A phenylalanine, set just after a proline in a loop, stands out at this site on heme-binding protein 2. It is touched by all three helices of the starting design, a 66-residue minibinder.

Target sequence: MLKTVQQALFSTGLQMPKFIPVETQAEDYEVRNYDATKWASTSVSEMDFDSALNKGFMRLFNYIQGNNDKKMKVEMTAPVTCLVQAGEGPFCKSSFTISFYVPEEHQCDPPKPTEADVFIEDRKDMTVFVRTFGGFANAEKYKEELMKLSTSLTRDGQQFEDKMYYTAGYDSPFKIINRRNEVWLIKKH

Starting binder: NKLEKLYYLIFYFYYLFYGNISKMTDEMPRETAEAGLKIADLLEKGKEDEAIKVMEELIERFKKRQ

Structure prediction before any mutation:
Amino acid sequence: MLKTVQQALFSTGLQMPKFIPVETQAEDYEVRNYDATKWASTSVSEMDFDSALNKGFMRLFNYIQGNNDKKMKVEMTAPVTCLVQAGEGPFCKSSFTISFYVPEEHQCDPPKPTEADVFIEDRKDMTVFVRTFGGFANAEKYKEELMKLSTSLTRDGQQFEDKMYYTAGYDSPFKIINRRNEVWLIKKH
Amino acid sequence: NKLEKLYYLIFYFYYLFYGNISKMTDEMPRETAEAGLKIADLLEKGKEDEAIKVMEELIERFKKRQ
């Protein structure tokens, strides 16, 4: 329990989804191949990014604390991802899917969520373009960094899905230096 | 138990912090980090009740700024 509290304070020793880096000449983004894995996910719409992330986070926290069919605690992981999907209208309220990576020991048979709005996502293998940045990130900062990533990909002639993106946060509110935030764009085949 | 209570309070603070990140003042990240270090030091010394109090006070200060 003390180790678990320390992990929550300092974001240390957390499992992460594995990927294979793809070699690139670009200096301002990286390319990653993620294998298909399971995530605990919840979708939120009709609200702003900060509110959606907050609501989704609480649902997923309850899931890993025992709000599942096995009434078991699941280890916290990193990152927390949010899939942002545009296209709900000309004044575009986005749809958001917040996700926790399911730890390796549960990948074959994750505990089933008991809350109706939480589901086990079978996230498909994908290649993503990744831009990393520091500090504390809000919706505006994520959009700024996403625009920079999009510009770099266009410069390099890369094809990507333009109606959705991921945000990825790695660090607790208690960590102020060496923070890691990411935006991901999914490569088109 | 006390560690479980503290763990819950830490995540309740995640909820408060990220729900208000766009309204956050420059002092809140520094104050949060200082509280985290103080809690870690108190836990190392076995002072769980004092660590809980630090976390509760951080939560209350954050709420008052809303």
């Amino acid at each position: 329990m003390l180790k678990t509290v320390q992990q929550a304070l300092f974001s240390t020793g957390l499992q992460m989804p594995k990927f294979i880096p793809v070699e690139t000449q670009a200096e301002d983004y990286e390319v990653r191949n993620y294998d298909a894995t399971k995530w605990a996910s919840t979708s939120v719409s009709e609200m702003d990014f900060d509110s959606a992330l907050n609501k989704g986070f609480m649902r997923l926290f309850n899931y890993i604390q025992g709000n599942n069919d096995k009434k078991m605690k699941v280890e916290m992981t990193a990152p927390v991802t949010c899939l942002v999907q545009a296209g709900e209208g000309p004044f575009c309220k986005s749809s958001f899917t917040i996700s926790f990576y399911v730890p390796e020991e549960h990948q074959c048979d994750p505990p089933k969520p008991t809350e109706a709005d939480v589901f086990i996502e079978d996230r498909k293998d994908m290649t993503v373009f990744v831009r990393t940045f520091g500090g504390f990130a809000n919706a505006e900062k994520y959009k700024e960094e996403l625009m920079k990533l999009s510009t770099s990909l266009t410069r390099d002639g890369q094809q990507f899905e333009d109606k959705m993106y991921y945000t990825a946060g790695y660090d607790s509110p208690f960590k102020i230096i060496n923070r890691r935030n990411e935006v991901w764009l999914i490569k088109k085949h | 138990n006390k560690l479980e209570k503290l763990y819950y309070l830490i995540f309740y603070f995640y909820y408060l912090f990220y729900g208000n990140i766009s309204k956050m003042t420059d002092e809140m990240p520094r104050e949060t980090a200082e509280a985290g270090l103080k809690i870690a030091d108190l836990l190392e010394k076995g002072k769980e009740d004092e660590a809980i109090k630090v976390m509760e006070e951080l939560i209350e200060r954050f709420k008052k700024r809303q």

That residue is the target's Phe174. Nothing here has been measured: the structures are predicted, and every verdict on binding is inferred from them. Each trial alters the parent, meaning the best binder so far.

Q: Does Ile21 to Gln, in helix 1, give the binder better predicted affinity than the parent has?

A: Yes, better. Ile21 packs against the target's Asn138. Gln21 keeps that contact and hydrogen-bonds through its backbone to the target's Asp50. The binder's Tyr14 gains packing on target Ala8, while its Tyr18 loses a hydrogen bond to the backbone of target Asp171. A polar side chain probably suits these polar neighbours. Gln21 is carried forward.

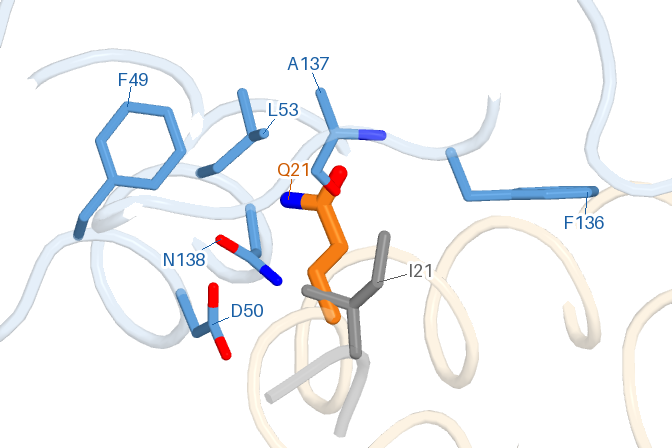
Ile21 to Gln near Asp50 and Asn138, with the old side chain gray, the new one orange and the target's residues blue. Throughout, dashed lines are the polar contacts of just the one model drawn; the discussion ignores those that don't recur across predictions.

Q: Is Gly36 to Phe, in helix 2, likely to make the binder stickier?

A: No, likely far less sticky. Gly36 only grazes the target's Leu9, Phe10 and Phe174, and with Phe36 the complex cannot be modelled with confidence. These neighbours are hydrophobic, but there may be no room for a ring. The parent stays.

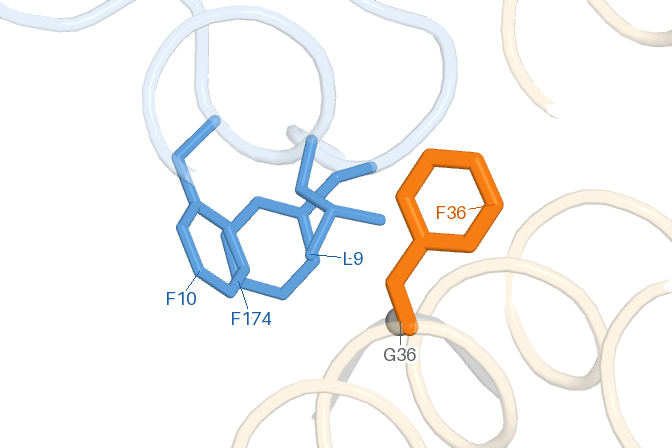
Gly36 to Phe beside the target's Leu9, Phe10 and Phe174.

Q: Is the Tyr14 to Glu variant predicted to be a stronger binder than the parent?

A: No, weaker. Tyr14, in helix 1, hydrogen-bonds to the backbone of the target's Ala8 and packs against Ala8, Phe57, Ser172 and Pro173. Glu14 keeps the other contacts but lets go of Ala8. It also puts a charge in largely nonpolar surroundings, which is probably costly. Tyr14 is retained.

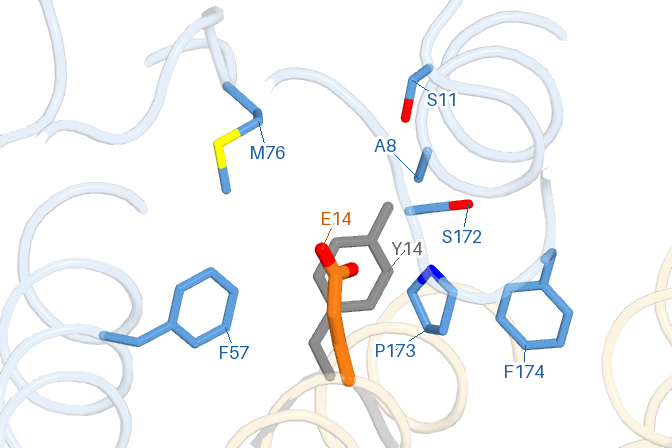
Tyr14 to Glu among the target's Ala8, Phe57, Ser172 and Pro173.

Q: What does Gly36 to Trp do to predicted affinity?

A: It reduces it sharply. In place of glycine's light touch on the target's Leu9, Phe10 and Phe174, tryptophan yields no reliable bound structure. The larger ring presumably cannot fit either, and the substitution is dropped.

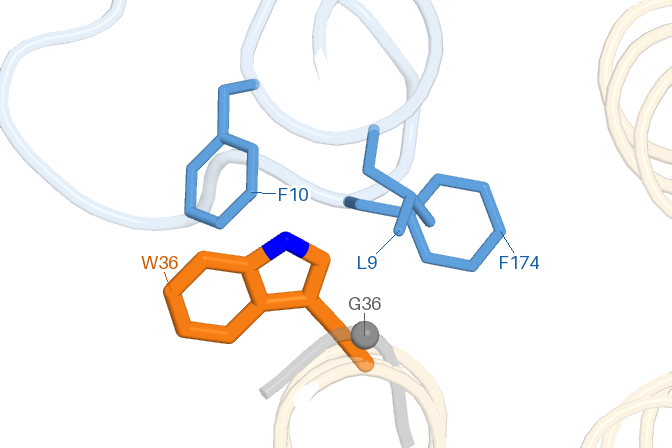
Gly36 to Trp next to the target's Leu9, Phe10 and Phe174.

Q: Does the Ser22 to Asp variant lose predicted affinity?

A: No, it gains a great deal. Ser22, in helix 1, hydrogen-bonds to the target's Asp50. Asp22 bonds to the target's Asn138 instead, and lies close to Asp50 despite their like charges. The binder's Gln21 trades its backbone bond to Asp50 for a side-chain bond and leaves Asn138. Binder Ile10 and Met24 gain packing on target Phe174 and Phe136, respectively, while binder Thr32 leaves target Pro173. The rearrangement may outweigh the repulsion, though the contacts hardly explain so large a gain. Asp22 joins the parent.

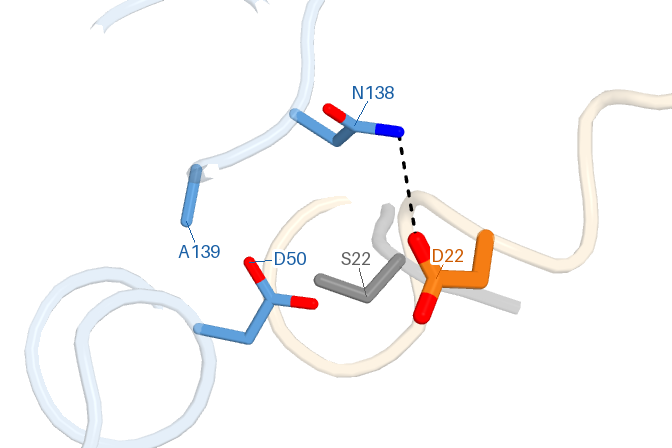
Ser22 to Asp near the target's Asp50, Asn138 and Ala139.

Q: Does Gly36 to Leu give better predicted affinity than the parent has?

A: No, far poorer. Leu36 does pack against the target's Leu9, Phe10 and Phe174, which glycine only brushes. However, the binder's Ile10 loses target Phe174, and its Gln21 loses the bond to target Asp50. Taken with the aromatic substitutions, this suggests that bulk here disturbs how the whole binder sits. Gly36 stays.

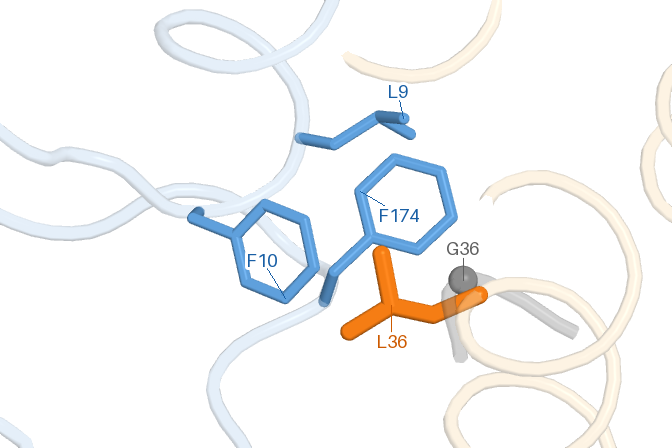
Gly36 to Leu against the target's Leu9, Phe10 and Phe174.

Q: Are Tyr18 to Ile and Pro29 to Met together likely to make the binder stickier?

A: No, likely much less sticky. Ile18, in helix 1, keeps tyrosine's packing on the target's Leu53 and Phe57 and adds Asn54. Met29, in helix 2, rests on the target's Phe136, as proline does. Elsewhere, binder Ile10 loses target Phe174, and binder Gln21 loses its bond to target Asp50. A branched side chain may replace the flat ring poorly, but neither substitution can be blamed separately. Both are discarded.

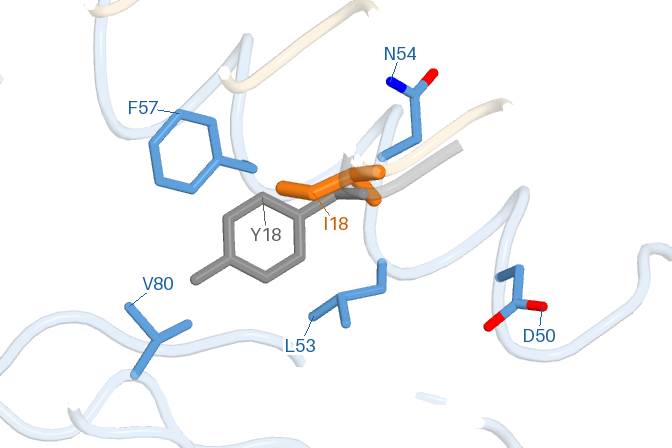
Tyr18 to Ile beside the target's Leu53, Asn54 and Phe57.

Q: With Asp22 now in place, is the Tyr14 to Glu variant predicted to bind more strongly than the parent?

A: No, far more weakly. In this parent, Tyr14 also packs against the target's Met76. Glu14 loses that along with the packing and hydrogen bond at target Ala8, and the binder's grip on target Phe10, Asp50 and Phe174 loosens. The same direction in both parents suggests that tyrosine's ring and hydroxyl suit this spot. The parent stands.

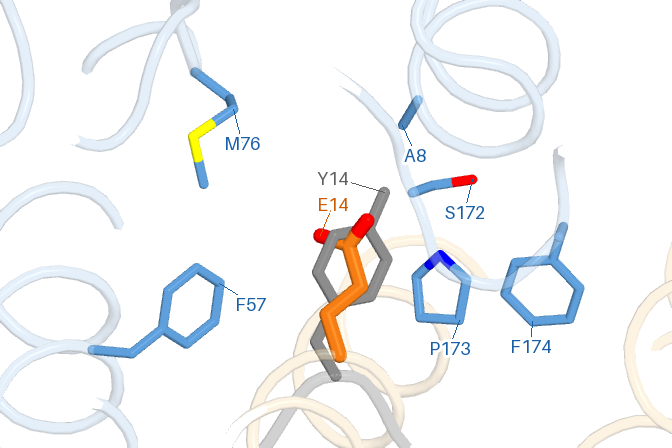
Tyr14 to Glu amid the target's Ala8, Phe57, Met76 and Pro173.

Q: What do Tyr15 to Gly and Pro29 to His together do to predicted affinity?

A: They raise it. Tyr15, in helix 1, packs against the target's Asn54 and Met58 and bonds to Asn54 through its backbone, whereas Gly15 makes only glancing contact. His29 keeps proline's contact with target Phe136. The binder's Gln21 and Asp22 both gain backbone bonds to target Asp50, although Asp22 gives up its bond to target Asn138. Removing the tyrosine may let helix 1 settle differently, but the credit cannot be divided. Both substitutions are carried forward.

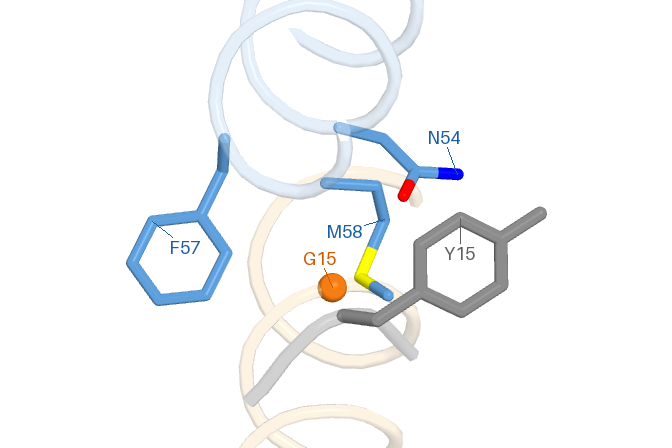
Tyr15 to Gly facing the target's Asn54, Phe57 and Met58.

Q: Does the Tyr18 to Phe variant lose predicted affinity?

A: No, affinity is about preserved. Either ring packs against the target's Leu53 and Phe57, so the hydroxyl appears dispensable in this parent. With no clear gain, Tyr18 stays.

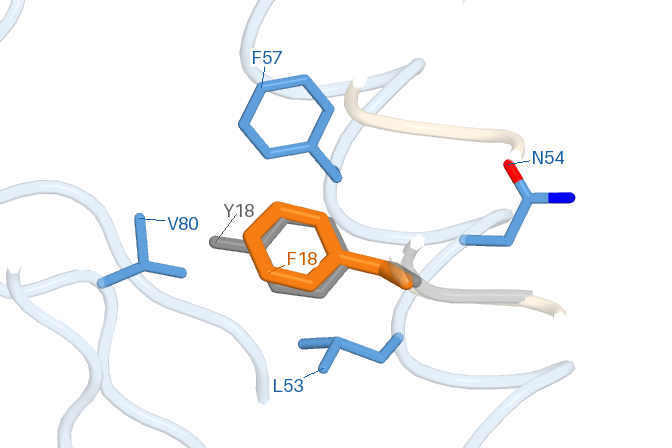
Tyr18 to Phe by the target's Leu53 and Phe57.

Q: Does Thr32 to Val, in helix 2, give better predicted affinity than the parent has?

A: No, about equal. Valine has nearly the shape of threonine and covers the same target residues, Pro173 and Phe174. Shape seems to matter more here than the hydroxyl does. Thr32 is kept.

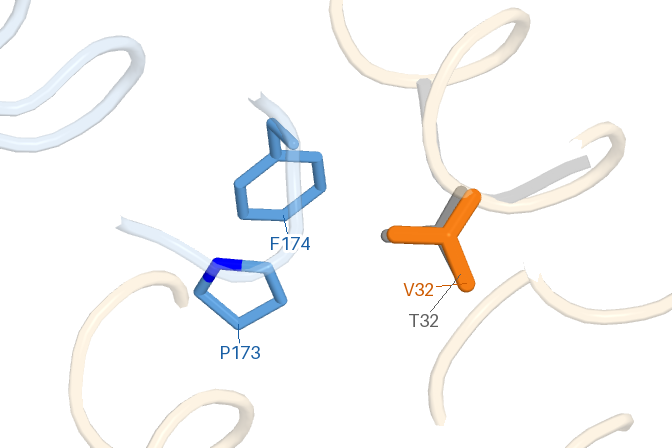
Thr32 to Val over the target's Pro173 and Phe174.

Q: Is Leu58 to Phe, in helix 3, likely to make the binder stickier?

A: No, likely much the same. Leu58 packs against the target's Phe174, which the new ring only skims. The binder's Leu3 and Ile10 pick up target Val5 and Ala8, respectively, perhaps compensating. The parent is unchanged.

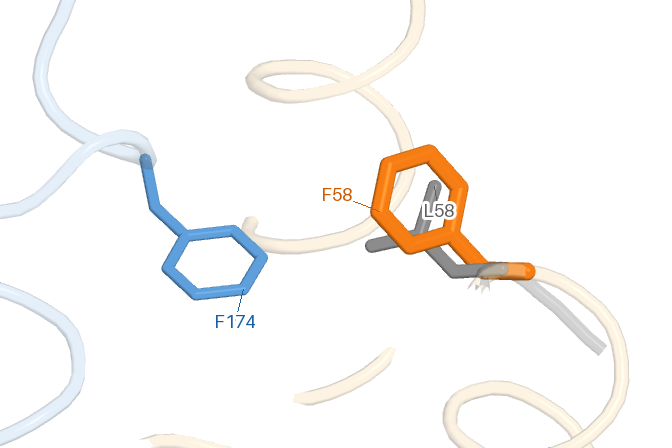
Leu58 to Phe near the target's Phe174.

Q: Is the variant with Glu4 to Lys and Gly15 to Ser predicted to be a stronger binder?

A: No, roughly equivalent. Lys4, early in helix 1, packs against the target's Met1 just as glutamate does, despite the reversed charge. Ser15 goes beyond glycine's faint contact, packing on target Met58 and bonding through its backbone to target Asn54. Both seem tolerated, though opposing effects could cancel. Neither is adopted.

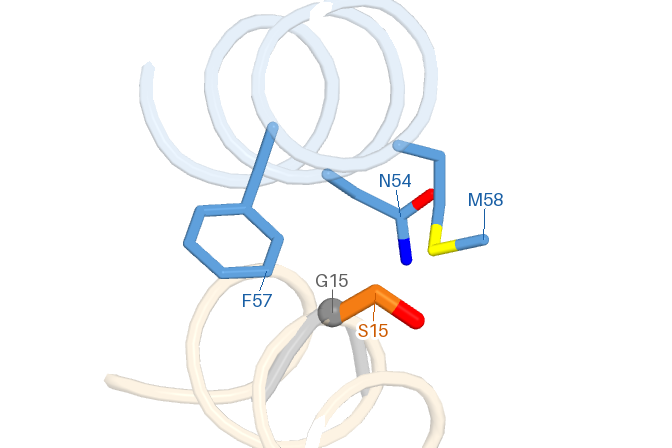
Gly15 to Ser alongside the target's Asn54, Phe57 and Met58.

Q: What does Leu3 to Glu, near the start of helix 1, do to predicted affinity?

A: It leaves it about where it is. Leu3 packs against the target's Met1 and Leu2, while Glu3 only brushes the target's Leu2 and Val5. The binder's Ile10 gains packing on target Ala8 and Phe174. Either that makes up the loss or this edge contributes little. Leu3 remains.

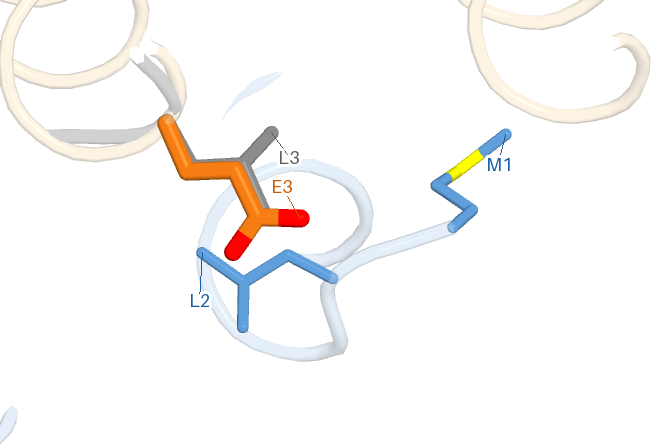
Leu3 to Glu at the target's Met1 and Leu2.

Q: Does the variant with Gly19 to Lys and Gln21 to Trp lose predicted affinity?

A: Yes, a great deal. Lys19, in helix 1, makes no more than glycine's slight contact with the target's Asp50 and Asn54. Trp21 adds packing on the target's Leu53 and Ala137 and bonds to the Ala137 backbone. However, glutamine's hydrogen bonds to Asp50 disappear, as does the one from binder Asp22. That polar network may be worth more than the added packing, though either substitution could be responsible. Both are dropped.

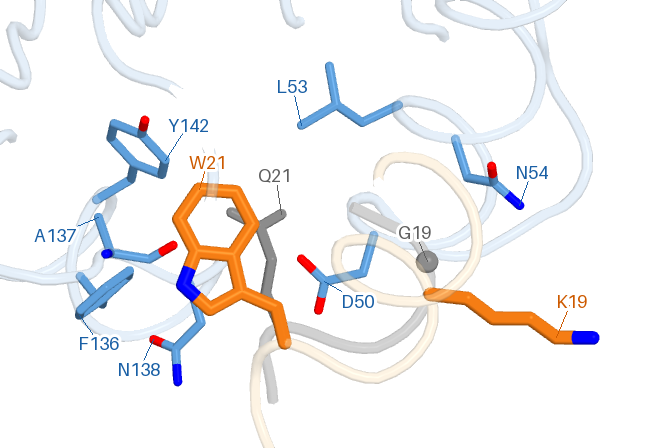
Gln21 to Trp and Gly19 to Lys around the target's Asp50, Leu53, Ala137 and Asn138.

Q: Does Gly15 to Asp give better predicted affinity than the parent has?

A: No, far poorer. Unlike glycine, Asp15 hydrogen-bonds to the target's Asn54 and packs against its Met58. Yet the binder's Tyr8, Phe13 and Tyr18 lose their packing on target Phe61, Pro173 and Leu53, respectively. Since tyrosine and serine can both be accommodated here, the likelier problem is a charge beside the target's nonpolar Phe57 and Met58. Gly15 stays.

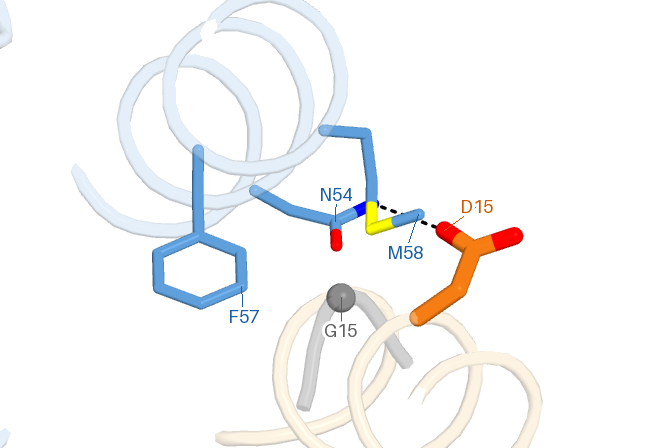
Gly15 to Asp opposite the target's Asn54, Phe57 and Met58.

The best design overall combines Tyr15 to Gly, Ile21 to Gln, Ser22 to Asp and Pro29 to His. Its interface is modelled with confidence, and it is predicted to bind far better than the start.

Final binder: NKLEKLYYLIFYFYGLFYGNQDKMTDEMHRETAEAGLKIADLLEKGKEDEAIKVMEELIERFKKRQ

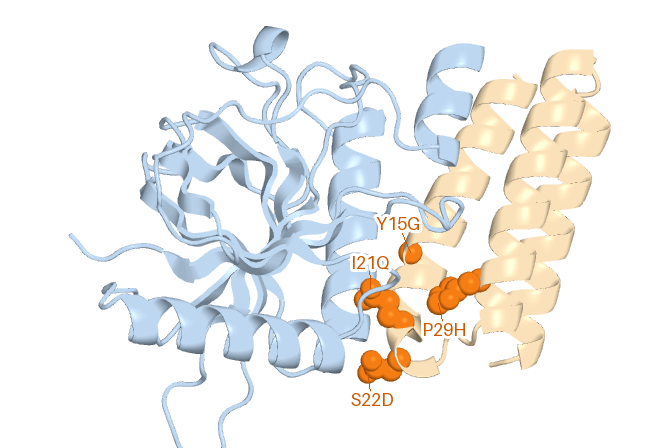
The final complex, with the target pale blue, the binder pale orange and the side chains that differ from the start as orange spheres.

The predictions favor a largely aromatic face on helix 1. The binder's Tyr14 has the clearest support, packing on target Phe57 and Pro173 while bonding to the Ala8 backbone. Binder position 18 takes Tyr or Phe against target Leu53 and Phe57. The binder's Tyr7, Phe11, Phe13 and Phe17 extend this face but are untested. Around the target's Phe174, binder position 32 accepts Thr or Val, and position 58 accepts Leu or Phe.

Near the target's Asp50 and Asn138, the predictions favor polar side chains: Gln at binder position 21 and, despite the like charge, Asp at 22. They also favor Gly15 with His29, supported only as a pair, while binder positions 3 and 4 appear permissive.

They disfavor bulk in place of the binder's Gly36, Glu at 14, Asp at 15, and the pairs Ile18 with Met29 and Lys19 with Trp21. A new local contact is no guarantee of better predicted binding when it unsettles the rest of the interface.